Fitting a nanobody to the Bardet-Biedl syndrome 4 protein

A surface that mixes nonpolar side chains with polar groups makes two demands of a binder: cover the hydrocarbon closely, and give any buried polar group a hydrogen-bond partner. The target here, the Bardet-Biedl syndrome 4 protein or a portion of it, presents such a surface on its helices and loops. The binder is a nanobody. All structures and binding outcomes are predicted from modelled complexes, and none is measured.

Target sequence: LAWCIYYSWFLSFQVSSSPAATEPTKPRPKKAPELPLLERKNWLIYLLYVRRDYEECKAVIKEQLQESQGLCEYAVYVQALIFRLEGKIQESLELFQTCSILNPRSADNLKQVARSLFLLGKHKAAIEVYNEAAKLDEKDWEIS

Starting nanobody: EVQLVESGGGLVQAGGSLRLSCVASGIDIRYNALAWYRQPPGNERDWVATIIASLPNYADSVKGRFTVSRDNAKNTLYLQMNSLEPEDTATYYCWDTRYDIWGQGTLVTVSS

Structure prediction before any mutation:
């Protein structure tokens, strides 16, 4: 039968974690947001989140996503945390999966995916994703 | 080789609808973050929508009127545009965030 979407995502993440792929074309005028724009409000989002000012945090997240064209990983990450606090576990899972596509080298994003899967009762899938996160943490330890 | 090819542009009356397509080759769209941008004549390229996994995001100017989607079997990204306005006139591009690859663009003209 059809595979769950999270397994399809998992295979995509495996490919994304490969060493740098060769791009076949030269970049020409950059159209995507530059890195400082992607991170401009991360400090404010962090501050509001730790202060538990969740409604203001969501408002700033919305502004940052508008300004970063939906590509600010940290804004997506914190929104996923807030959804989980609100009991919206499926919505949270989808956002952590988005984070893993935006930043495939983050073991923390995978751990958050696995926790969301566990909370949804998908324990076998959660264990598989935790194991993948552990592989990324081992890469960070290694002298390479 | 990685390519993105847009199609579906054309002339349409205000209030009308169009659906744009972006066919990808050399990549699997299931494993990539994809976006639509548009460049109005004589202006900067503006973001329209992004889809990553099942998460779409839209520019405020198109929210509620435009819908981004994809067909994984056809390796194709779509942009459904409804309630078109003359200010939607632009060349529309699809873009892959990981490879930083753009299509050639498809022109949409919305007349009064």
């Amino acid at each position: 039968l059809a595979w769950c979407i999270y397994y399809s995502w998992f295979l995509s993440f495996q490919v994304s974690s490969s060493p740098a792929a060769t791009e076949p074309t030269k970049p020409r005028p950059k159209k995507a947001p530059e890195l400082p724009l992607l991170e401009r409000k991360n400090w404010l989002i962090y501050l509001l989140y730790v202060r538990r000012d969740y409604e203001e945090c969501k408002a700033v997240i919305k502004e940052q996503l508008q300004e970063s064209q939906g590509l600010c990983e940290y804004a997506v990450y914190v929104q996923a945390l807030i959804f989980r606090l609100e009991g919206k576990i499926q919505e949270s899972l989808e956002l952590f999966q988005t984070c893993s596509i935006l930043n495939p080298r983050s073991a923390d994003n995978l751990k958050q995916v696995a926790r969301s899967l566990f909370l949804l009762g998908k324990h076998k899938a959660a264990i598989e994703v935790y194991n993948e996160a552990a592989k990324l943490d081992e890469k960070d330890w290694e002298i390479s | 080789e990685v390519q993105l090819v847009e199609s579906g542009g054309g002339l349409v009356q205000a209030g009308g609808s169009l659906r744009l397509s972006c066919v990808a080759s050399g990549i699997d769209i299931r494993y990539n973050a994809l976006a639509w941008y548009r460049q109005p004549p004589g202006n900067e390229r503006d973001w329209v929508a992004t889809i990553i996994a099942s998460l779409p995001n839209y520019a405020d100017s198109v929210k509620g009127r435009f819908t981004v989607s994809r067909d994984n079997a056809k390796n194709t990204l779509y942009l459904q545009m409804n309630s078109l306005e003359p200010e939607d006139t632009a060349t529309y591009y699809c873009w892959d965030t990981r490879y930083d690859i753009w299509g050639q663009g498809t022109l949409v003209t919305v007349s009064s």

Residues are numbered sequentially along each chain, without an antibody numbering scheme. Initially, the binder's CDR2 loop lies against target Leu95, Thr98 and Leu102, while its framework and CDR3 meet the target loop from Gln69 to Leu71. Each variant is built from and compared with the reference, the best design so far. Replacements are always in the binder.

1. Ala59Ile and Arg98Lys are evaluated together. Ala59, in CDR2, grazes target Gln66, and Arg98, in CDR3, has no lasting contact. The predicted effect on binding is neutral, so the reference stays. In a shifted pose, Lys98 hydrogen-bonds to target Ser12 and lies against target Ser16 and Ile101, while binder Asn57 leaves target Gly70. New contacts need not bring a net gain.

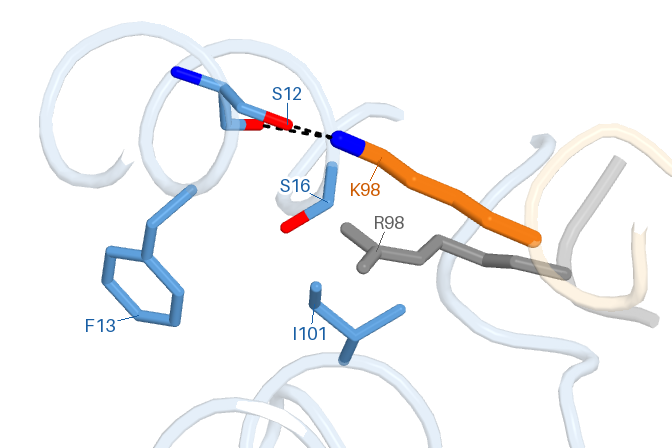
Arg98Lys near target Ser12, Phe13, Ser16 and Ile101, with the old side chain gray, the new one orange and target residues blue. The close-ups each come from a single predicted structure, whose polar contacts are dashed; the text follows the consensus of the predictions, so the two can differ.

2. Ala53, in CDR2, brushes target Thr98, and Tyr99, in CDR3, has no steady partner. Introduce Ala53Gly and Tyr99Asn, and the result is a large improvement in predicted binding. This becomes the reference. Neither new residue makes a substantial contact, but the pose moves and binder Arg98 hydrogen-bonds to the backbone of target Ile101. Glycine may let CDR2 settle more closely, although either replacement could be responsible.

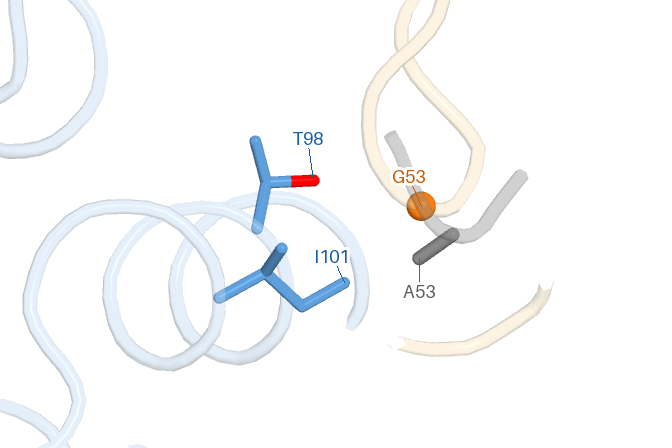
Ala53Gly beside target Thr98 and Ile101.

3. Two changes are made: Tyr31Lys, where the CDR1 tyrosine skims target Ile101, and Asn57Arg, where the CDR2 asparagine rests on target Gly70. The predicted outcome is a decline in binding, and both are dropped. Arg57 lies on target Leu65 instead. As the pose shifts, binder Ile52 loses its backbone hydrogen bond to target Thr98, and binder Leu55 leaves target Val76 and Thr98. The long arginine may displace CDR2.

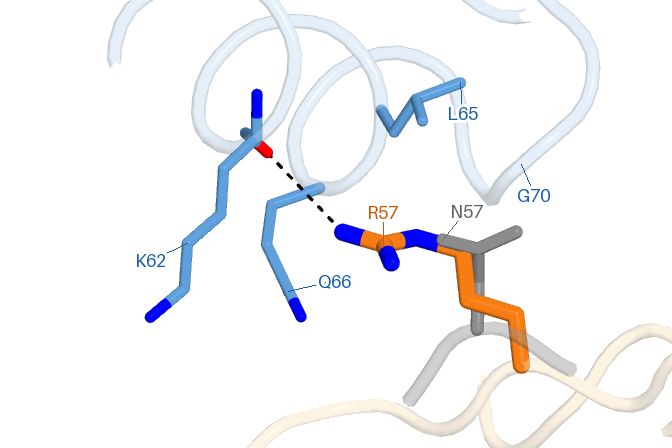
Asn57Arg with target Lys62, Leu65, Gln66 and Gly70.

4. Thr50Gln and Leu55Ile both alter CDR2. Thr50 hydrogen-bonds to the backbone of target Gln69, and Leu55 nestles against target Val76, Leu95 and Thr98. The sequence containing both is predicted to bind far more loosely and is discarded. No reliable pose emerges, so new contacts cannot be assigned. Glutamine may be too long to reproduce threonine's hydrogen bond, and isoleucine branches closer to the backbone than leucine does.

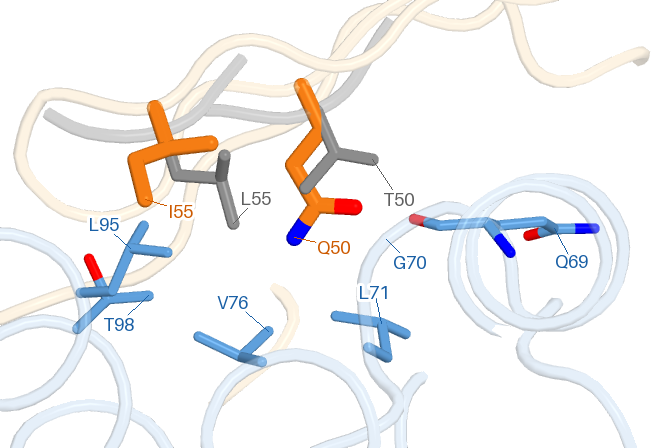
Leu55Ile and Thr50Gln, laid onto the reference pose, with target Gln69, Gly70, Leu71, Val76, Leu95 and Thr98.

5. Thr50Lys removes the same hydrogen-bonding threonine, and Ile52Thr replaces a CDR2 side chain that covers target Thr98, Ile101 and Leu102. This variant is predicted to bind much worse, leaving the reference in place. The model cannot position it with confidence. Plausibly, lysine is too long for the space beside the target loop, or threonine's hydroxyl suits a largely nonpolar patch poorly.

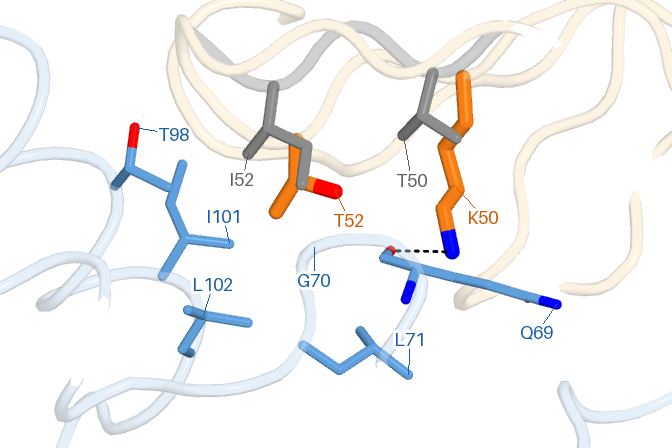
Ile52Thr and Thr50Lys with target Gln69, Gly70, Leu71, Thr98, Ile101 and Leu102.

6. Arg30Thr and Ala33Thr fall in CDR1, where both original residues lightly touch target Ile101 and Ala33 also grazes target Leu71. What the pair does to predicted binding is reduce it sharply, and neither is kept. No dependable complex is obtained. Such faint contacts do not explain the loss, though the alanine may occupy a space too tight for a branched side chain.

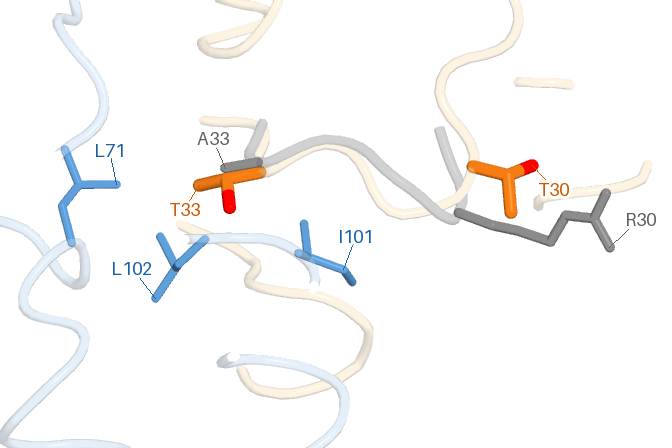
Ala33Thr and Arg30Thr, laid onto the reference pose, near target Leu71, Ile101 and Leu102.

7. Ile52Gln and Trp95Phe are assessed next. Ile52 covers target Thr98, Ile101 and Leu102, while Trp95, in CDR3, lies along target Pro29, Lys31 and Ala32. The prediction is strongly unfavorable, so the reference holds. The binder moves, and Gln52 hydrogen-bonds to the backbone of target Gly70 but abandons target Ile101 and Leu102. Phe95 finds no steady partner. One new hydrogen bond apparently cannot repay the nonpolar packing lost at both positions.

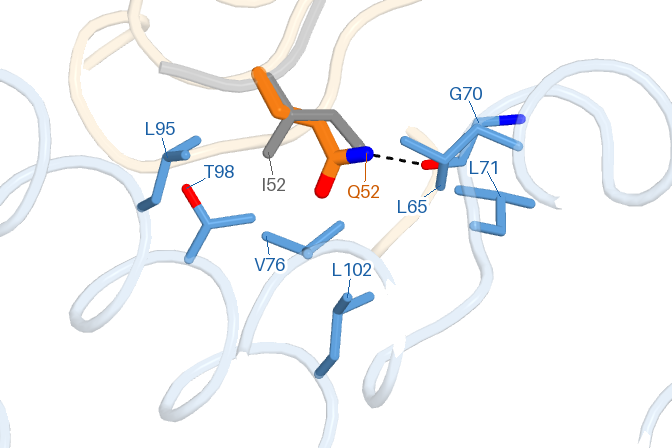
Ile52Gln among target Leu65, Gly70, Leu71, Val76, Leu95, Thr98 and Leu102.

8. Ile52Val shortens the side chain on target Thr98, Ile101 and Leu102, and Asp100Asn neutralizes a CDR3 residue that grazes target Pro29. Introducing them gives an improvement in predicted binding and a new reference. Val52 keeps all three partners and the backbone hydrogen bond to target Thr98, while Asn100 has no stable contact. Binder Tyr58 and Lys63 gain hydrogen bonds to target Gln66. Valine seems large enough for this patch, but the benefit could come from either replacement.

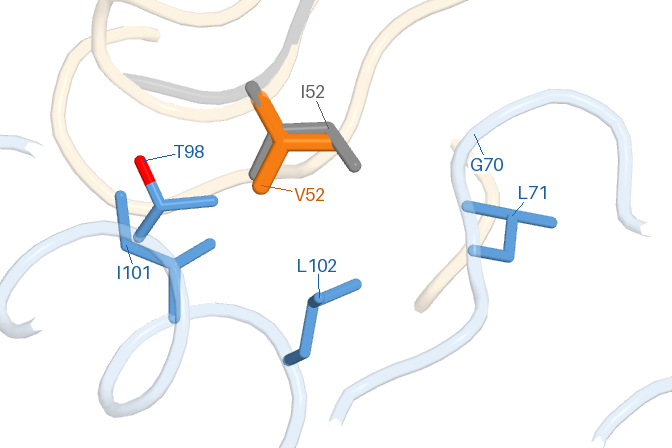
Ile52Val with target Gly70, Leu71, Thr98, Ile101 and Leu102.

9. The binder receives Arg30Ala and Leu55Ile. Arg30 just reaches target Ile101, whereas Leu55 contacts target Val76, Leu95 and Thr98. The computed outcome is a decline in binding, and the pair is set aside. The pose shifts, and Ile55 retains only target Leu95, while Ala30 still skims target Ile101. Leucine and isoleucine share a formula, yet the position of the branch probably matters here.

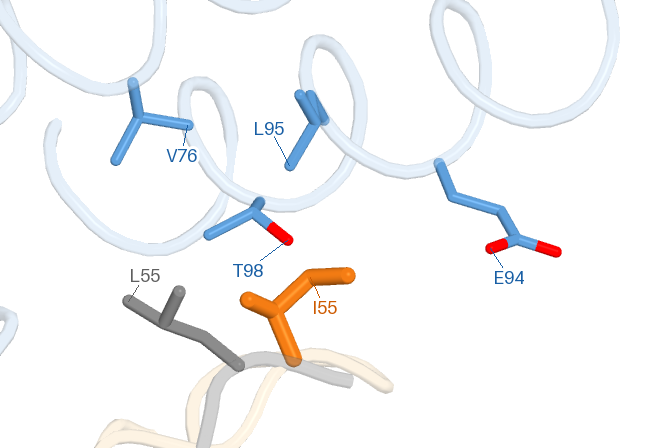
Leu55Ile against target Val76, Glu94, Leu95 and Thr98.

10. Tyr58His alters a CDR2 residue whose backbone hydrogen-bonds to target Gln66, and Arg98Asp reverses the charge of a residue bonded to the backbone of target Ile101. The sequence containing them is predicted to bind about as tightly, and the reference is unchanged. His58 preserves the backbone bond, which needs no particular side chain. Asp98 loses contact, but in the shifted pose binder Asp60 gains hydrogen bonds to target Gln66, perhaps compensating.

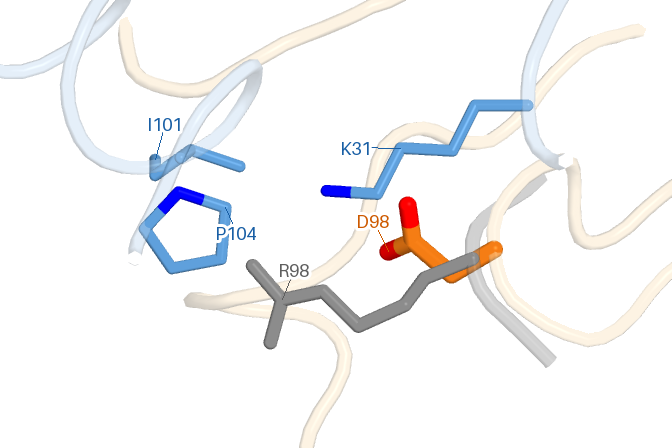
Arg98Asp near target Lys31, Ile101 and Pro104.

11. Val52Tyr and Leu55Trp put aromatic rings in place of the side chains covering target Val76, Leu95, Thr98, Ile101 and Leu102. The variant binds much worse in the prediction and is not retained. The pose changes: Tyr52 leaves target Ile101 and Leu102 for Leu65, Gly70 and Val76, while Trp55 spreads to target Lys62, Leu65, Gln79 and Phe83. The rings find plenty to touch, but probably push CDR2 out of its close fit.

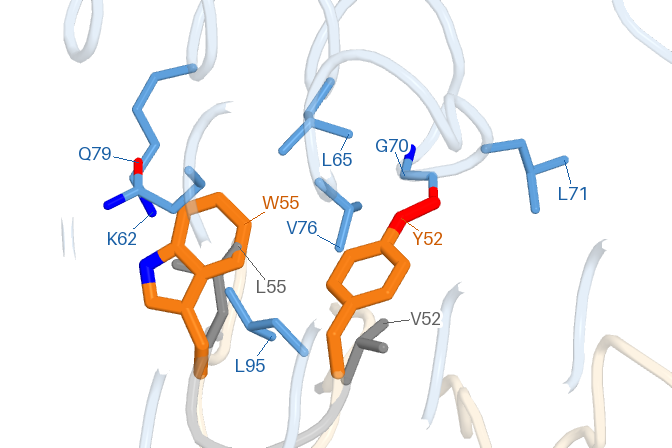
Val52Tyr and Leu55Trp among target Lys62, Leu65, Gly70, Leu71, Val76, Gln79 and Leu95.

12. Pro56Ile replaces a CDR2 residue with no steady contact, and Thr97Ala trims a CDR3 residue resting on target Leu71. What this variant does to predicted binding is improve it, and it becomes the reference. The binder resettles, with the Ala97 backbone hydrogen-bonded to target Ser8 and binder Trp95 against target Trp9 and Leu71. Ile56 stays clear of the target. A smaller residue at 97 may let CDR3 approach this helix, though removing proline could also contribute.

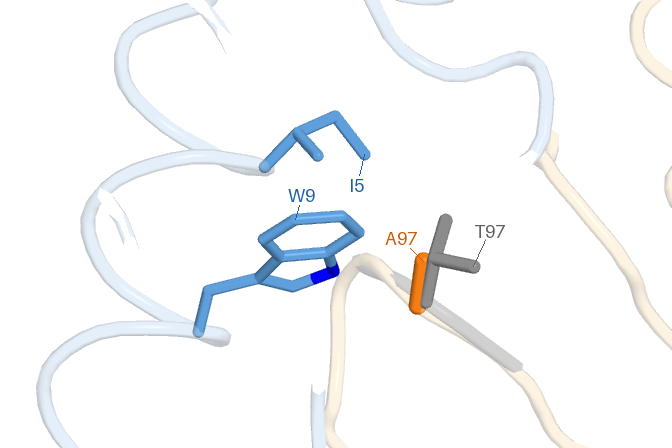
Thr97Ala near target Ile5 and Trp9.

13. Val52Tyr is evaluated with Asn100Leu. Val52 covers target Thr98, Ile101 and Leu102, and Asn100 now rests on target Ser8 and hydrogen-bonds to target Ser12. The predicted effect is strongly unfavorable, and both are rejected. The complex has no trustworthy pose. Tyrosine again may be too bulky at 52, and a leucine side chain cannot hydrogen-bond to serine.

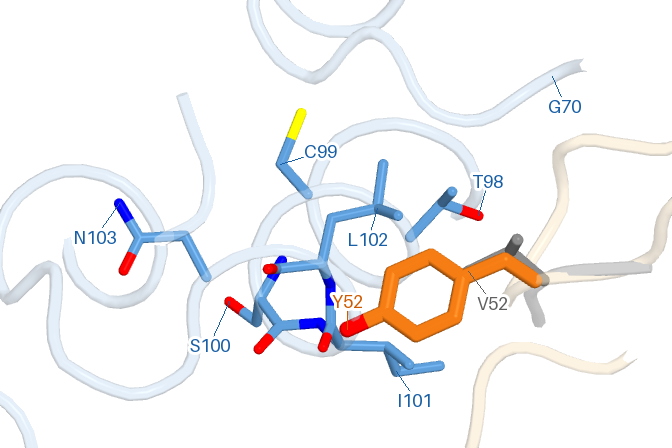
Val52Tyr, laid onto the reference pose, with target Gly70 and the stretch from Thr98 to Asn103.

14. Ala59 lightly touches target Gln66, and binder Ile101, in CDR3, has no regular partner. Introduce Ala59Val and Ile101Leu, and there is essentially no shift in predicted binding. The reference stays. Val59 still only brushes target Gln66, and Leu101 makes no steady contact. Both positions appear peripheral enough to accept modest nonpolar replacements.

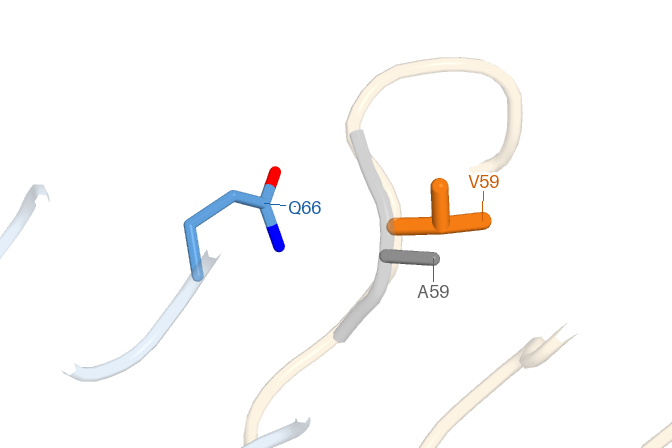
Ala59Val beside target Gln66.

15. Two tyrosines are introduced: Leu55Tyr at the contact with target Val76, Leu95 and Thr98, and Asn100Tyr at the contact with target Ser8 and Ser12. The modelled outcome is weaker binding, so neither is carried forward. Tyr55 keeps leucine's partners and adds target Leu65, but Tyr100 leaves both serines. In the altered pose, binder Trp95 loses target Trp9 and the Arg98 backbone loses its bond to target Ser8. The cost may therefore lie mainly in CDR3.

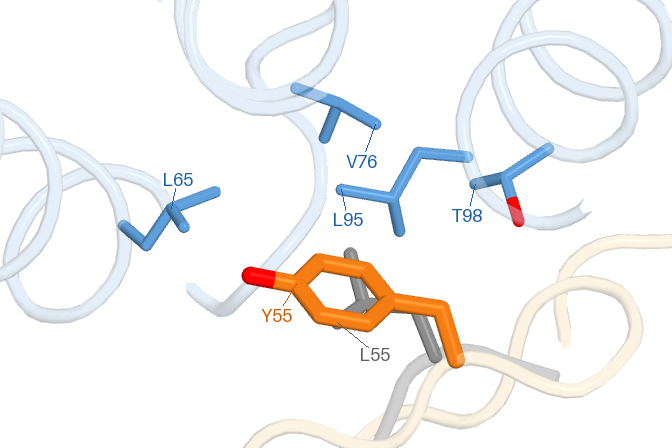
Leu55Tyr with target Leu65, Val76, Leu95 and Thr98.

16. Asn32Leu and Ala33Val alter CDR1, where Asn32 grazes target Ile101 and Ala33 sits just within reach of target Ile5, Leu71, Ile101 and Leu102. The sequence containing both is expected to bind far more loosely and is dropped. Leu32 has no lasting contact, and Val33 meets target Thr98 in a shifted pose. Binder Val52 loses target Ile101 and its hydrogen bond to target Thr98. As with threonine earlier, branching at 33 may crowd the interface.

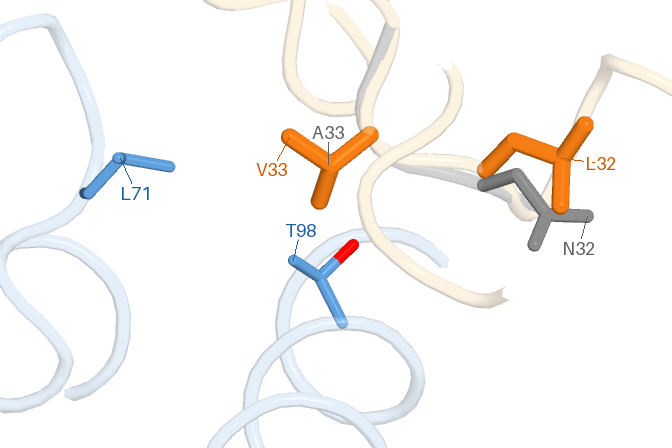
Ala33Val and Asn32Leu near target Leu71 and Thr98.

17. Ile56Pro restores proline at a position without steady contact, and Asn57Thr replaces the residue on target Gly70. This variant is predicted to bind worse, and the reference stands. Thr57 touches both Leu65 and Gly70 of the target, but the pose moves and binder Asn100 loses its hydrogen bond to target Ser12. Proline or threonine may reshape CDR2 enough to tilt the whole binder.

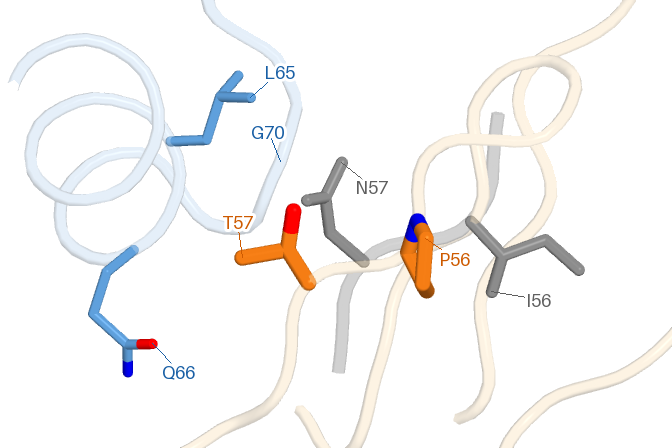
Asn57Thr and Ile56Pro with target Leu65, Gln66 and Gly70.

18. Asn57Tyr enlarges the residue on target Gly70, and Asn99Asp adds charge to a CDR3 residue that skims target Ser8. What the variant does to predicted binding is reduce it, so it is not adopted. Tyr57 adds contact with target Leu65, and Asp99 has no steady partner. Binder Tyr37 loses its packing against target Gln69, and Val52 its hydrogen bond to target Thr98. The ring may disturb these neighboring contacts, although the new charge could also be costly.

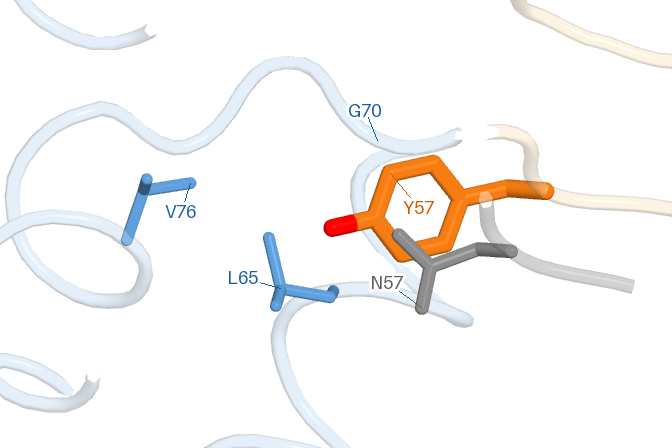
Asn57Tyr with target Leu65, Gly70 and Val76.

The best design overall is variant 12, which carries Ile52Val, Ala53Gly, Pro56Ile, Thr97Ala, Tyr99Asn and Asp100Asn. Its interface is modelled with confidence, and it is predicted to bind far better than the starting nanobody.

Final sequence: EVQLVESGGGLVQAGGSLRLSCVASGIDIRYNALAWYRQPPGNERDWVATIVGSLINYADSVKGRFTVSRDNAKNTLYLQMNSLEPEDTATYYCWDARNNIWGQGTLVTVSS

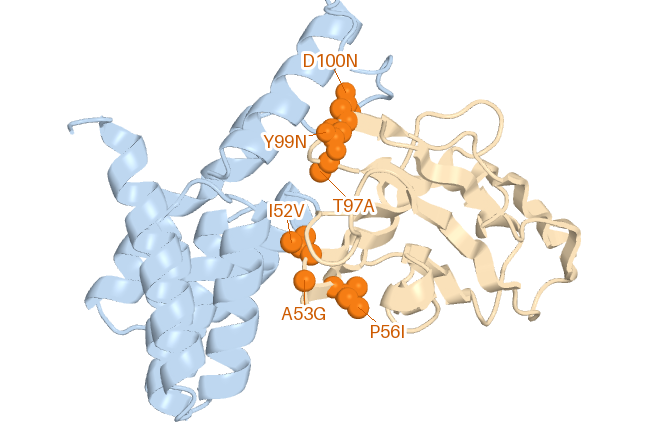
The final complex, with the target pale blue, the binder pale orange and side chains that differ from the start as orange spheres.

The predictions favor a binder that covers this target's nonpolar patch with modest aliphatic side chains: valine at 52 against target Thr98, Ile101 and Leu102, and leucine at 55 against target Val76, Leu95 and Thr98. On the adjacent target loop, binder Tyr37, Trp47 and Thr50 engage Gln69, and binder Asn57 rests on Gly70. Binder Glu44 forms a salt bridge with target Lys31. In CDR3, the preferred design lays Trp95 against target Trp9 and Leu71, offers the backbone at 97 and 98 to target Ser8, and uses the neutral amide of Asn100 to hydrogen-bond with target Ser12. Small residues at 33, 53 and 97 accompany the best predicted fit, while 59 is tolerant.

Because replacements came in pairs, individual effects remain inferences. The predictions nevertheless argue against long side chains at 50, polar or aromatic ones at 52, branching at 33, isoleucine or aromatic rings at 55, and bulky hydrophobic residues at 100. Every variant that reaches target Leu65 from position 57 is also predicted to bind more weakly. Extra contact is a poor bargain when it unseats the residues that already fit.